# Fitting a helical minibinder to a BFN domain-containing protein

Our target is a BFN domain-containing protein from the TACK group of archaea, possibly just one domain of it. The site combines helix, strand and loop residues, many of them hydrophobic and a few charged.

Here is the target: MGVRVKVRIKYRGASLDLVALVNTGYETDVPEILVPMSVAEKLGLLPKLPNGTIIEMYKTASGLMRVYRVGGAYVSLLIGGVEGRSIETYIVISEYTDESLISDQLTSEFGIVIEDPAKGLWRLRGESLTRSSEKQSPIQSNIEELNDFRKG

And here is our 78-residue starting binder: GKEEKIRALKNKLMLLSFEKAYLETELEGKVRFIRKSDKFSEKEKEELIEEAREEYEPHIARVEKGIDIVEKELEKLQ

Predicted structure:
Amino acid sequence: MGVRVKVRIKYRGASLDLVALVNTGYETDVPEILVPMSVAEKLGLLPKLPNGTIIEMYKTASGLMRVYRVGGAYVSLLIGGVEGRSIETYIVISEYTDESLISDQLTSEFGIVIEDPAKGLWRLRGESLTRSSEKQSPIQSNIEELNDFRKG
Amino acid sequence: GKEEKIRALKNKLMLLSFEKAYLETELEGKVRFIRKSDKFSEKEKEELIEEAREEYEPHIARVEKGIDIVEKELEKLQ
Repeated sequence: MGVRVKVRIKYRGASLDLVALVNTGYETDVPEILVPMSVAEKLGLLPKLPNGTIIEMYKTASGLMRVYRVGGAYVSLLIGGVEGRSIETYIVISEYTDESLISDQLTSEFGIVIEDPAKGLWRLRGESLTRSSEKQSPIQSNIEELNDFRKG
Repeated sequence: GKEEKIRALKNKLMLLSFEKAYLETELEGKVRFIRKSDKFSEKEKEELIEEAREEYEPHIARVEKGIDIVEKELEKLQ
């Protein structure tokens, strides 16, 4: 459950559309999007990390998680296939996530207001139209890996 | 085979890239700590920062050479 939105990530000429989870409590100083290794590979960030990539340690319920933080990306919200304003965003690569997560700062820049997280209901700030969460997109690995991950 | 060699080289490239990021992060952290200190003059800070660069940059350069070698090997196979 939760609120999932469709976004477009742009980095150095690469572009990728994906569904990301609005992860309340993902607190950062600047907009961030946490991505799995497979997403990073599709963006050309792996196997060779860009110059200037920084390692950070993020707190999780199970301890510290090493991440690789890459600046210079732009992310936009997609609604009905229409691209919104591009937001300068750090891509944060994690070996331990199976879906992409957007930080509170990025959520705020998109103007996302969560109406009912259990029902996946949200709206844009200043609008009354309530929207439903996206489903995990048909990214090649999402359904099969989610089932395996739950069992593991 | 050739496909197994490509996979091994891509993995080595990724590990070298992670090592480079680790070294650069360590150096940046050391520089930031020196800059925030109130124990040193600005001139002393400049000297300590240069000392930190001299400590780390040879290791970064060695890893960068390893990356170049692996990339050239991958180009030969692809």

The binder lays its first helix across the site, while its second reaches target Lys48. Every structure here is modelled, so take each effect on binding as a prediction, not a measurement. A script picks the swaps, and each trial builds on the best design so far, the incumbent.

## Phe18→Leu and Glu71→Trp

Binder Phe18 sits against target Met37, Leu46, Leu49 and Tyr68, while binder Glu71 forms a salt bridge with target Lys48. With both swaps, the predicted complex is far looser than the incumbent's. No reliable placement emerges, so we have no new contacts to inspect.

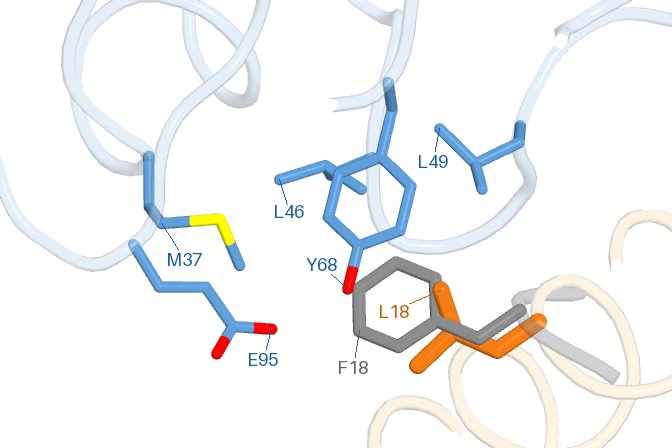
Phe18→Leu, with the old side chain gray, the new one orange, and target Met37, Leu46, Leu49 and Tyr68 blue. The close-ups each come from a single predicted structure, whose polar contacts are dashed; the discussion ignores those that don't recur across predictions.

## Phe18→His and Ile67→Val

This trial changes the same ring, along with binder Ile67, which leans on target Lys48. The binder is expected to grip about as tightly as the incumbent, which stays. His18 gives up the hydrophobic cluster but meets target Arg66 and hydrogen-bonds to Tyr68, perhaps in compensation. Val67 still reaches target Lys48.

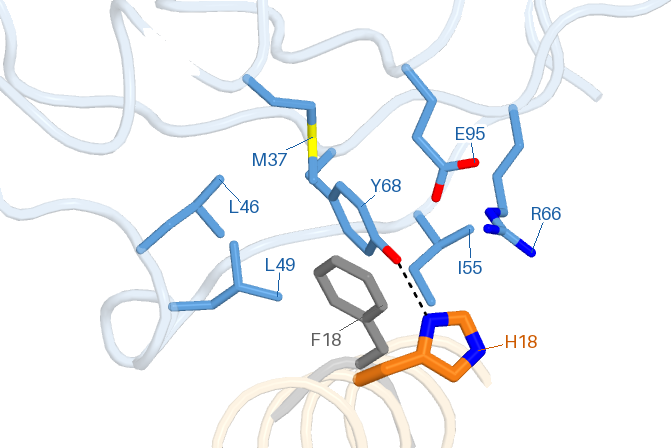
Phe18→His near target Leu49, Arg66 and Tyr68.

## Ala21→Val

Binder Ala21, on the first helix, touches only target Ile55. Introducing valine increases predicted affinity, giving us a new incumbent. Val21 reaches target Leu49, Thr53 and Ile54 as well, so its branched side chain probably fills space that alanine leaves empty.

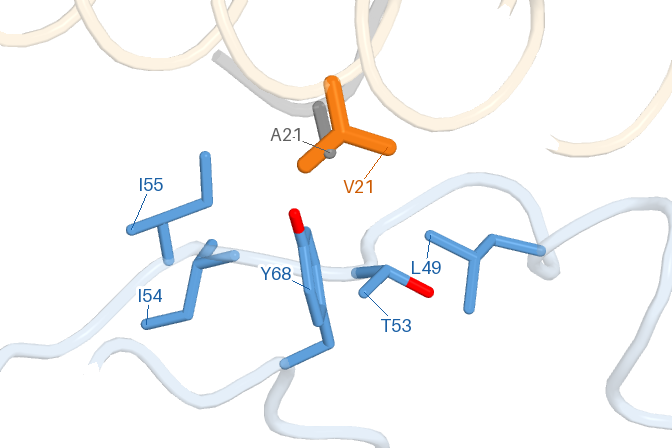
Ala21→Val beside target Leu49, Thr53, Ile54 and Ile55.

## Lys20→Ile and Val21→Phe

Binder Lys20 grazes target Asn51, and Val21 occupies the niche we just described. Swapped into the incumbent, this pair severely impairs modelled binding. The variant finds no dependable pose. The ring may be too bulky for the niche, though we cannot separate the swaps.

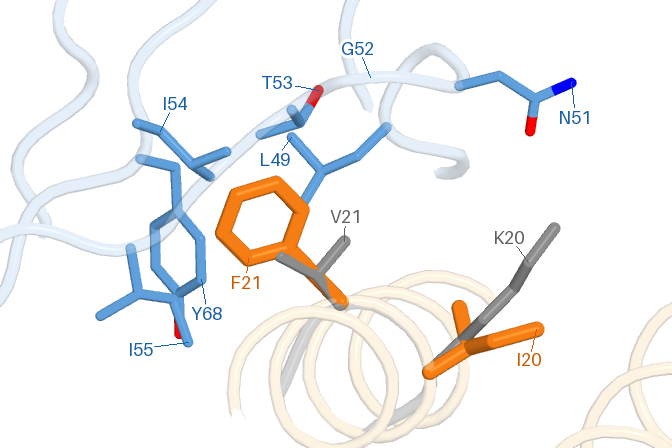
Val21→Phe and Lys20→Ile, laid onto the earlier pose, near target Leu49, Asn51 and Ile55.

## Lys10→Glu and Met14→Leu

Binder Lys10 brushes target Pro47, and binder Met14 rests on target Met37, Leu46 and Pro47. The predicted effect on binding is negative. Leu14 keeps methionine's partners, but binder Phe18 loses target Leu46, and Glu10 lies near target Glu41. Repulsion between the acids, altered packing or both could be responsible.

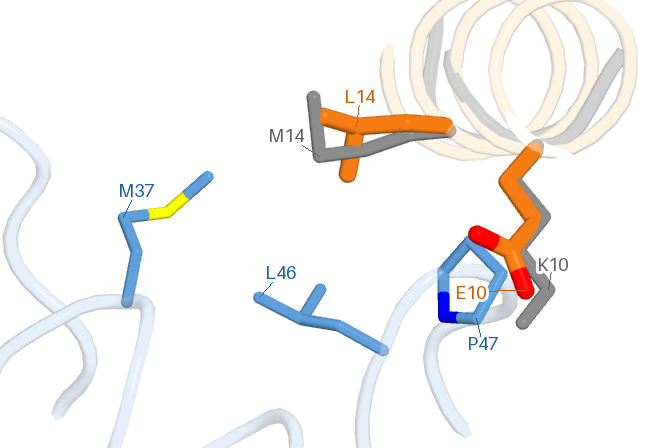
Met14→Leu and Lys10→Glu with target Met37, Leu46 and Pro47.

## Lys10→Ile and Phe18→Trp

Here the binder exchanges its lysine beside target Pro47 and its ring in the hydrophobic cluster. The complex is predicted to be much looser than the incumbent's. Ile10 meets target Pro47, and Trp18 lies against target Leu49 and Glu95, while binder Met14 loses target Met37 and Leu46. Possibly the larger ring unseats its neighbour.

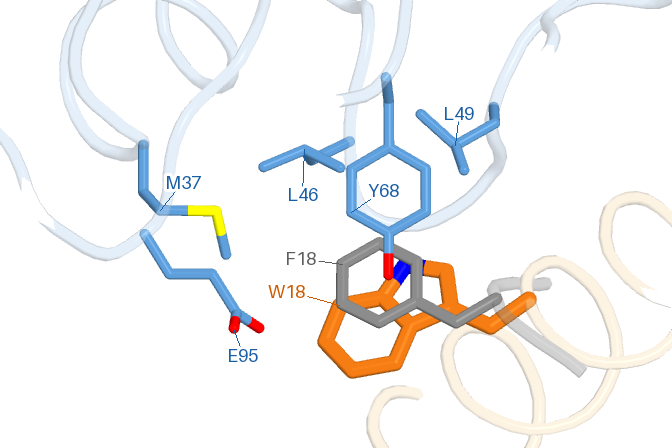
Phe18→Trp among target Met37, Leu46, Leu49 and Glu95.

## Phe18→Trp and Tyr22→Leu

Tryptophan now comes with a swap at binder Tyr22, which contacts target Ile55. We expect a far weaker grip than the incumbent's. Leu22 preserves that contact, and Trp18 reaches target Met37, Leu49, Tyr68 and Glu95. Yet neither it nor binder Met14 touches target Leu46, again suggesting an oversized ring.

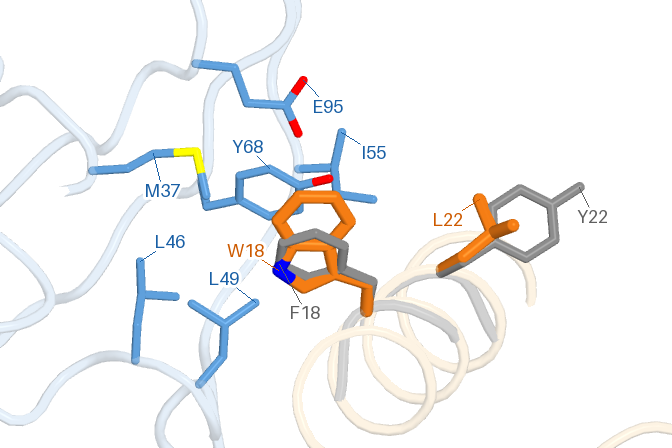
Phe18→Trp and Tyr22→Leu, with the old binder laid onto the new pose, near target Leu46, Ile55 and Tyr68.

## Met14→Phe and Val21→Tyr

Binder Met14 covers target Met37, Leu46 and Pro47, while binder Val21 nestles by target Leu49 and Ile55. Introducing both aromatics sharply decreases computed affinity. No trustworthy pose results, so crowding is only a guess.

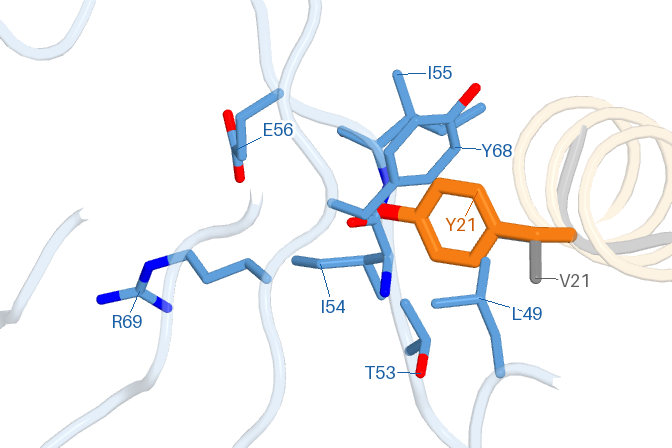
Val21→Tyr, laid onto the earlier pose, with target Leu49, Ile55 and Tyr68.

## Phe18→Leu

This trial changes only the binder's ring amid target Met37, Leu46, Leu49 and Tyr68. Placed in the incumbent, leucine greatly impairs predicted binding. Leu18 retains just target Tyr68. Being hydrophobic is apparently not enough, and the flat ring's reach seems to matter.

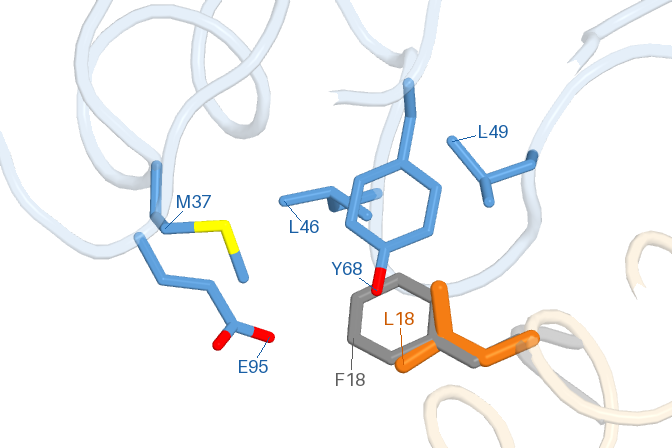
Phe18→Leu facing target Met37, Leu46, Leu49 and Tyr68.

## Val21→Tyr

Binder Val21 contacts target Leu49, Thr53, Ile54 and Ile55. The computed effect of tyrosine alone is strongly negative. Tyr21 reaches target Tyr68 and hydrogen-bonds to the Thr53 backbone, but the whole binder shifts. Despite some new contacts elsewhere, binder Ser17 loses its hydrogen bond to the target's Leu49 backbone, and binder Leu13 and Met14 leave target Lys48 and Pro47, respectively. Making room for the ring probably displaces the helix.

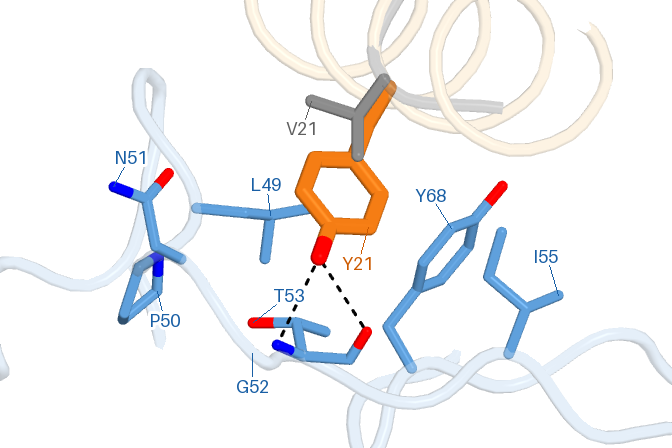
Val21→Tyr, with the old binder laid onto the new pose, near target Leu49, Thr53 and Tyr68.

## Phe18→Asp and Thr25→Val

Binder Phe18 faces the hydrophobic cluster, and binder Thr25 rests on target Ile55. With these swaps, the modelled complex is looser than the incumbent's. Asp18 forms a salt bridge with target Arg66 and a hydrogen bond with Tyr68, while Val25 meets target Ile54. These polar contacts may only partly repay the lost packing.

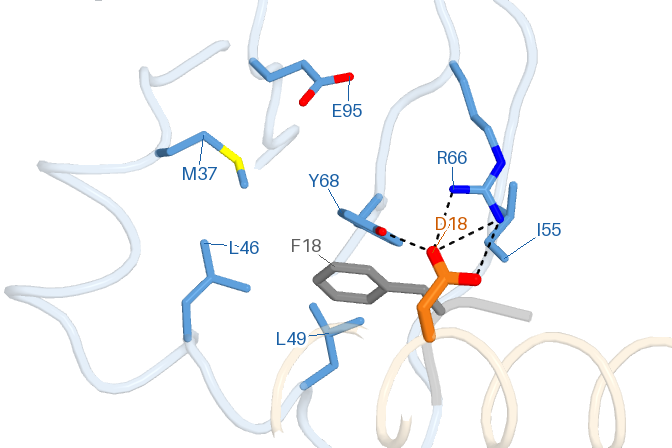
Phe18→Asp near target Leu49, Arg66 and Tyr68.

## Leu13→Val and Phe18→Tyr

Binder Leu13 lies on target Pro47 and Lys48, and the binder's ring in the cluster gains a hydroxyl. The expected grip is looser than the incumbent's. Val13 keeps leucine's partners. Tyr18 hydrogen-bonds to target Glu95 but leaves Met37 and Leu46, so its hydroxyl may draw the ring away from them.

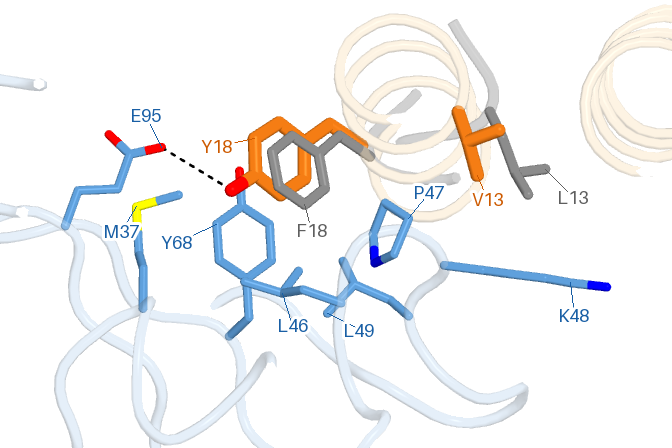
Phe18→Tyr and Leu13→Val with target Pro47, Lys48, Tyr68 and Glu95.

## Lys10→Arg and Ile67→Met

In the incumbent, Lys10 only skims target Pro47, and Ile67 only skims target Lys48. Introducing these swaps raises predicted affinity, and both carry forward. Arg10 forms a salt bridge with target Glu41 and settles on Pro47. Met67 engages target Lys48, which binder Leu13 releases. Longer reach at either position could explain the gain.

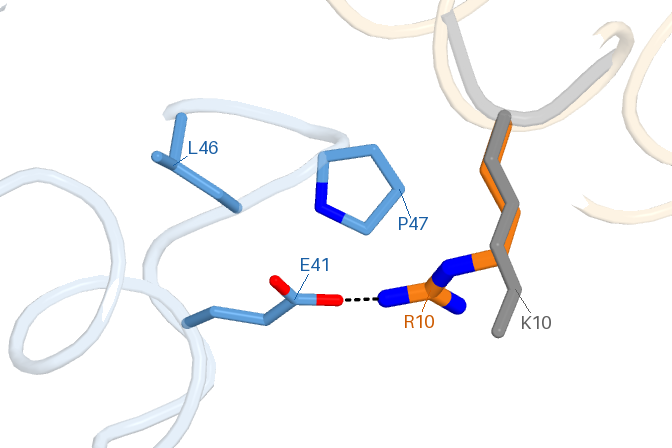
Lys10→Arg, with the old binder laid onto the new pose, beside target Glu41, Leu46 and Pro47.

## Val21→Ala and Thr25→Ser

Binder Val21 fills its niche, and binder Thr25 hydrogen-bonds to the target's Ile55 backbone. Swapped into the incumbent, the smaller pair impairs modelled binding. Ala21 keeps only target Ile55, which Ser25 scarcely reaches and binder Tyr22 loses. That fits valine's earlier benefit, although serine may share the blame.

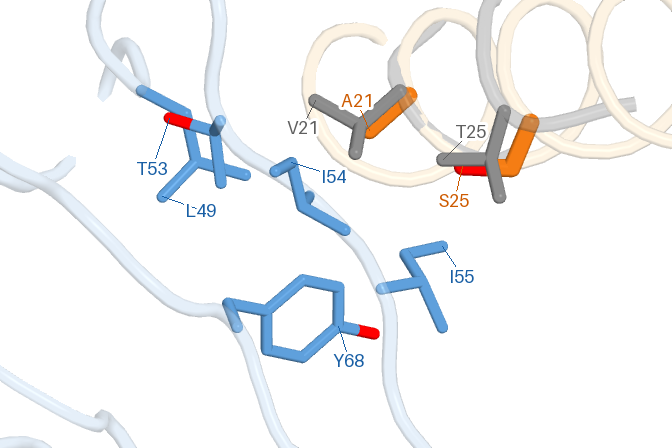
Val21→Ala and Thr25→Ser beside target Leu49, Thr53, Ile54 and Ile55.

## Phe18→Ile and Val21→Asn

Both outgoing binder residues touch target Leu49, one from the cluster and one from the niche. The predicted effect is heavily negative. No convincing pose remains to explain it, but removing the ring while making the niche's occupant polar plausibly undermines both patches.

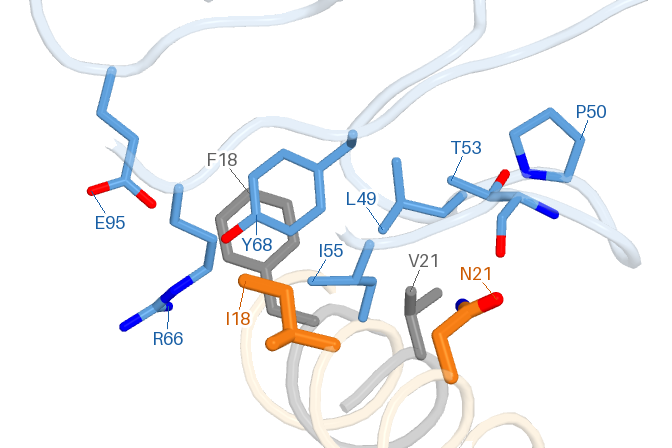
Val21→Asn and Phe18→Ile near target Leu49, Ile55 and Tyr68.

## Glu24→Asp and Glu28→Leu

Neither glutamate, both on the binder's first helix, has a lasting target contact. With these swaps, the predicted complex is tighter than the incumbent's, so we keep both. Asp24 still has no steady partner, Leu28 just grazes target Ile54, and binder Val21 gains target Tyr68. Such small changes do not clearly explain the gain.

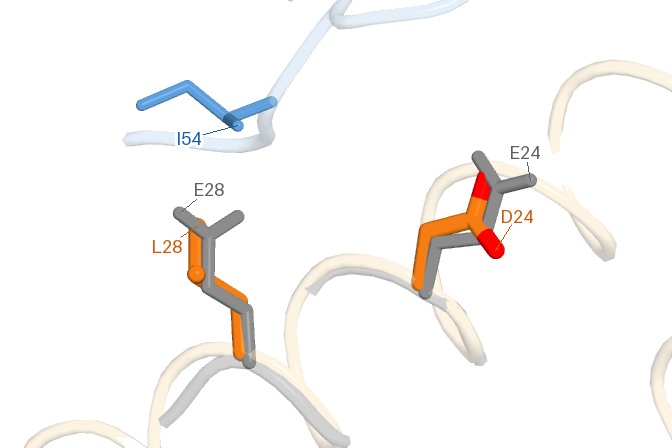
Glu28→Leu and Glu24→Asp with target Ile54.

## What this target wants

Our best design carries Lys10→Arg, Ala21→Val, Glu24→Asp, Glu28→Leu and Ile67→Met. It is predicted to bind far better than the start, with a confidently modelled interface.

Here is its sequence: GKEEKIRALRNKLMLLSFEKVYLDTELLGKVRFIRKSDKFSEKEKEELIEEAREEYEPHIARVEKGMDIVEKELEKLQ

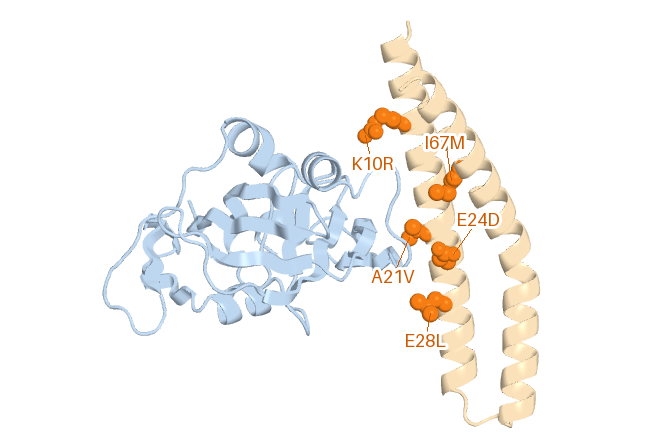
The final complex, with the target pale blue, the binder pale orange and the changed side chains as orange spheres.

The predictions favor an interface centred on binder positions 18 and 21. At 18, they favor phenylalanine, spanning target Met37, Leu46, Leu49 and Tyr68. Histidine holds level in one paired trial, while leucine alone and every other pairing that replaces the ring fall behind. At 21, they favor compact, hydrophobic valine: alanine seems too small, and aromatic rings too large.

Around that centre, the favored binder keeps Met14 on the hydrophobic cluster, Leu13 on target Pro47 and Tyr22 on target Ile55. Its hydroxyl-bearing Ser17 and Thr25 hydrogen-bond to the target's backbone. At the edges, it sets Arg10 against target Glu41, and Met67 and Glu71 against target Lys48. Remember that binder Arg10 and Met67 are supported only as a pair, as are Asp24 and Leu28.

Finally, the predictions caution against an acid near target Glu41, although that too comes from a paired trial, and against gaining a hydrogen bond at the price of moving the helix off its existing contacts.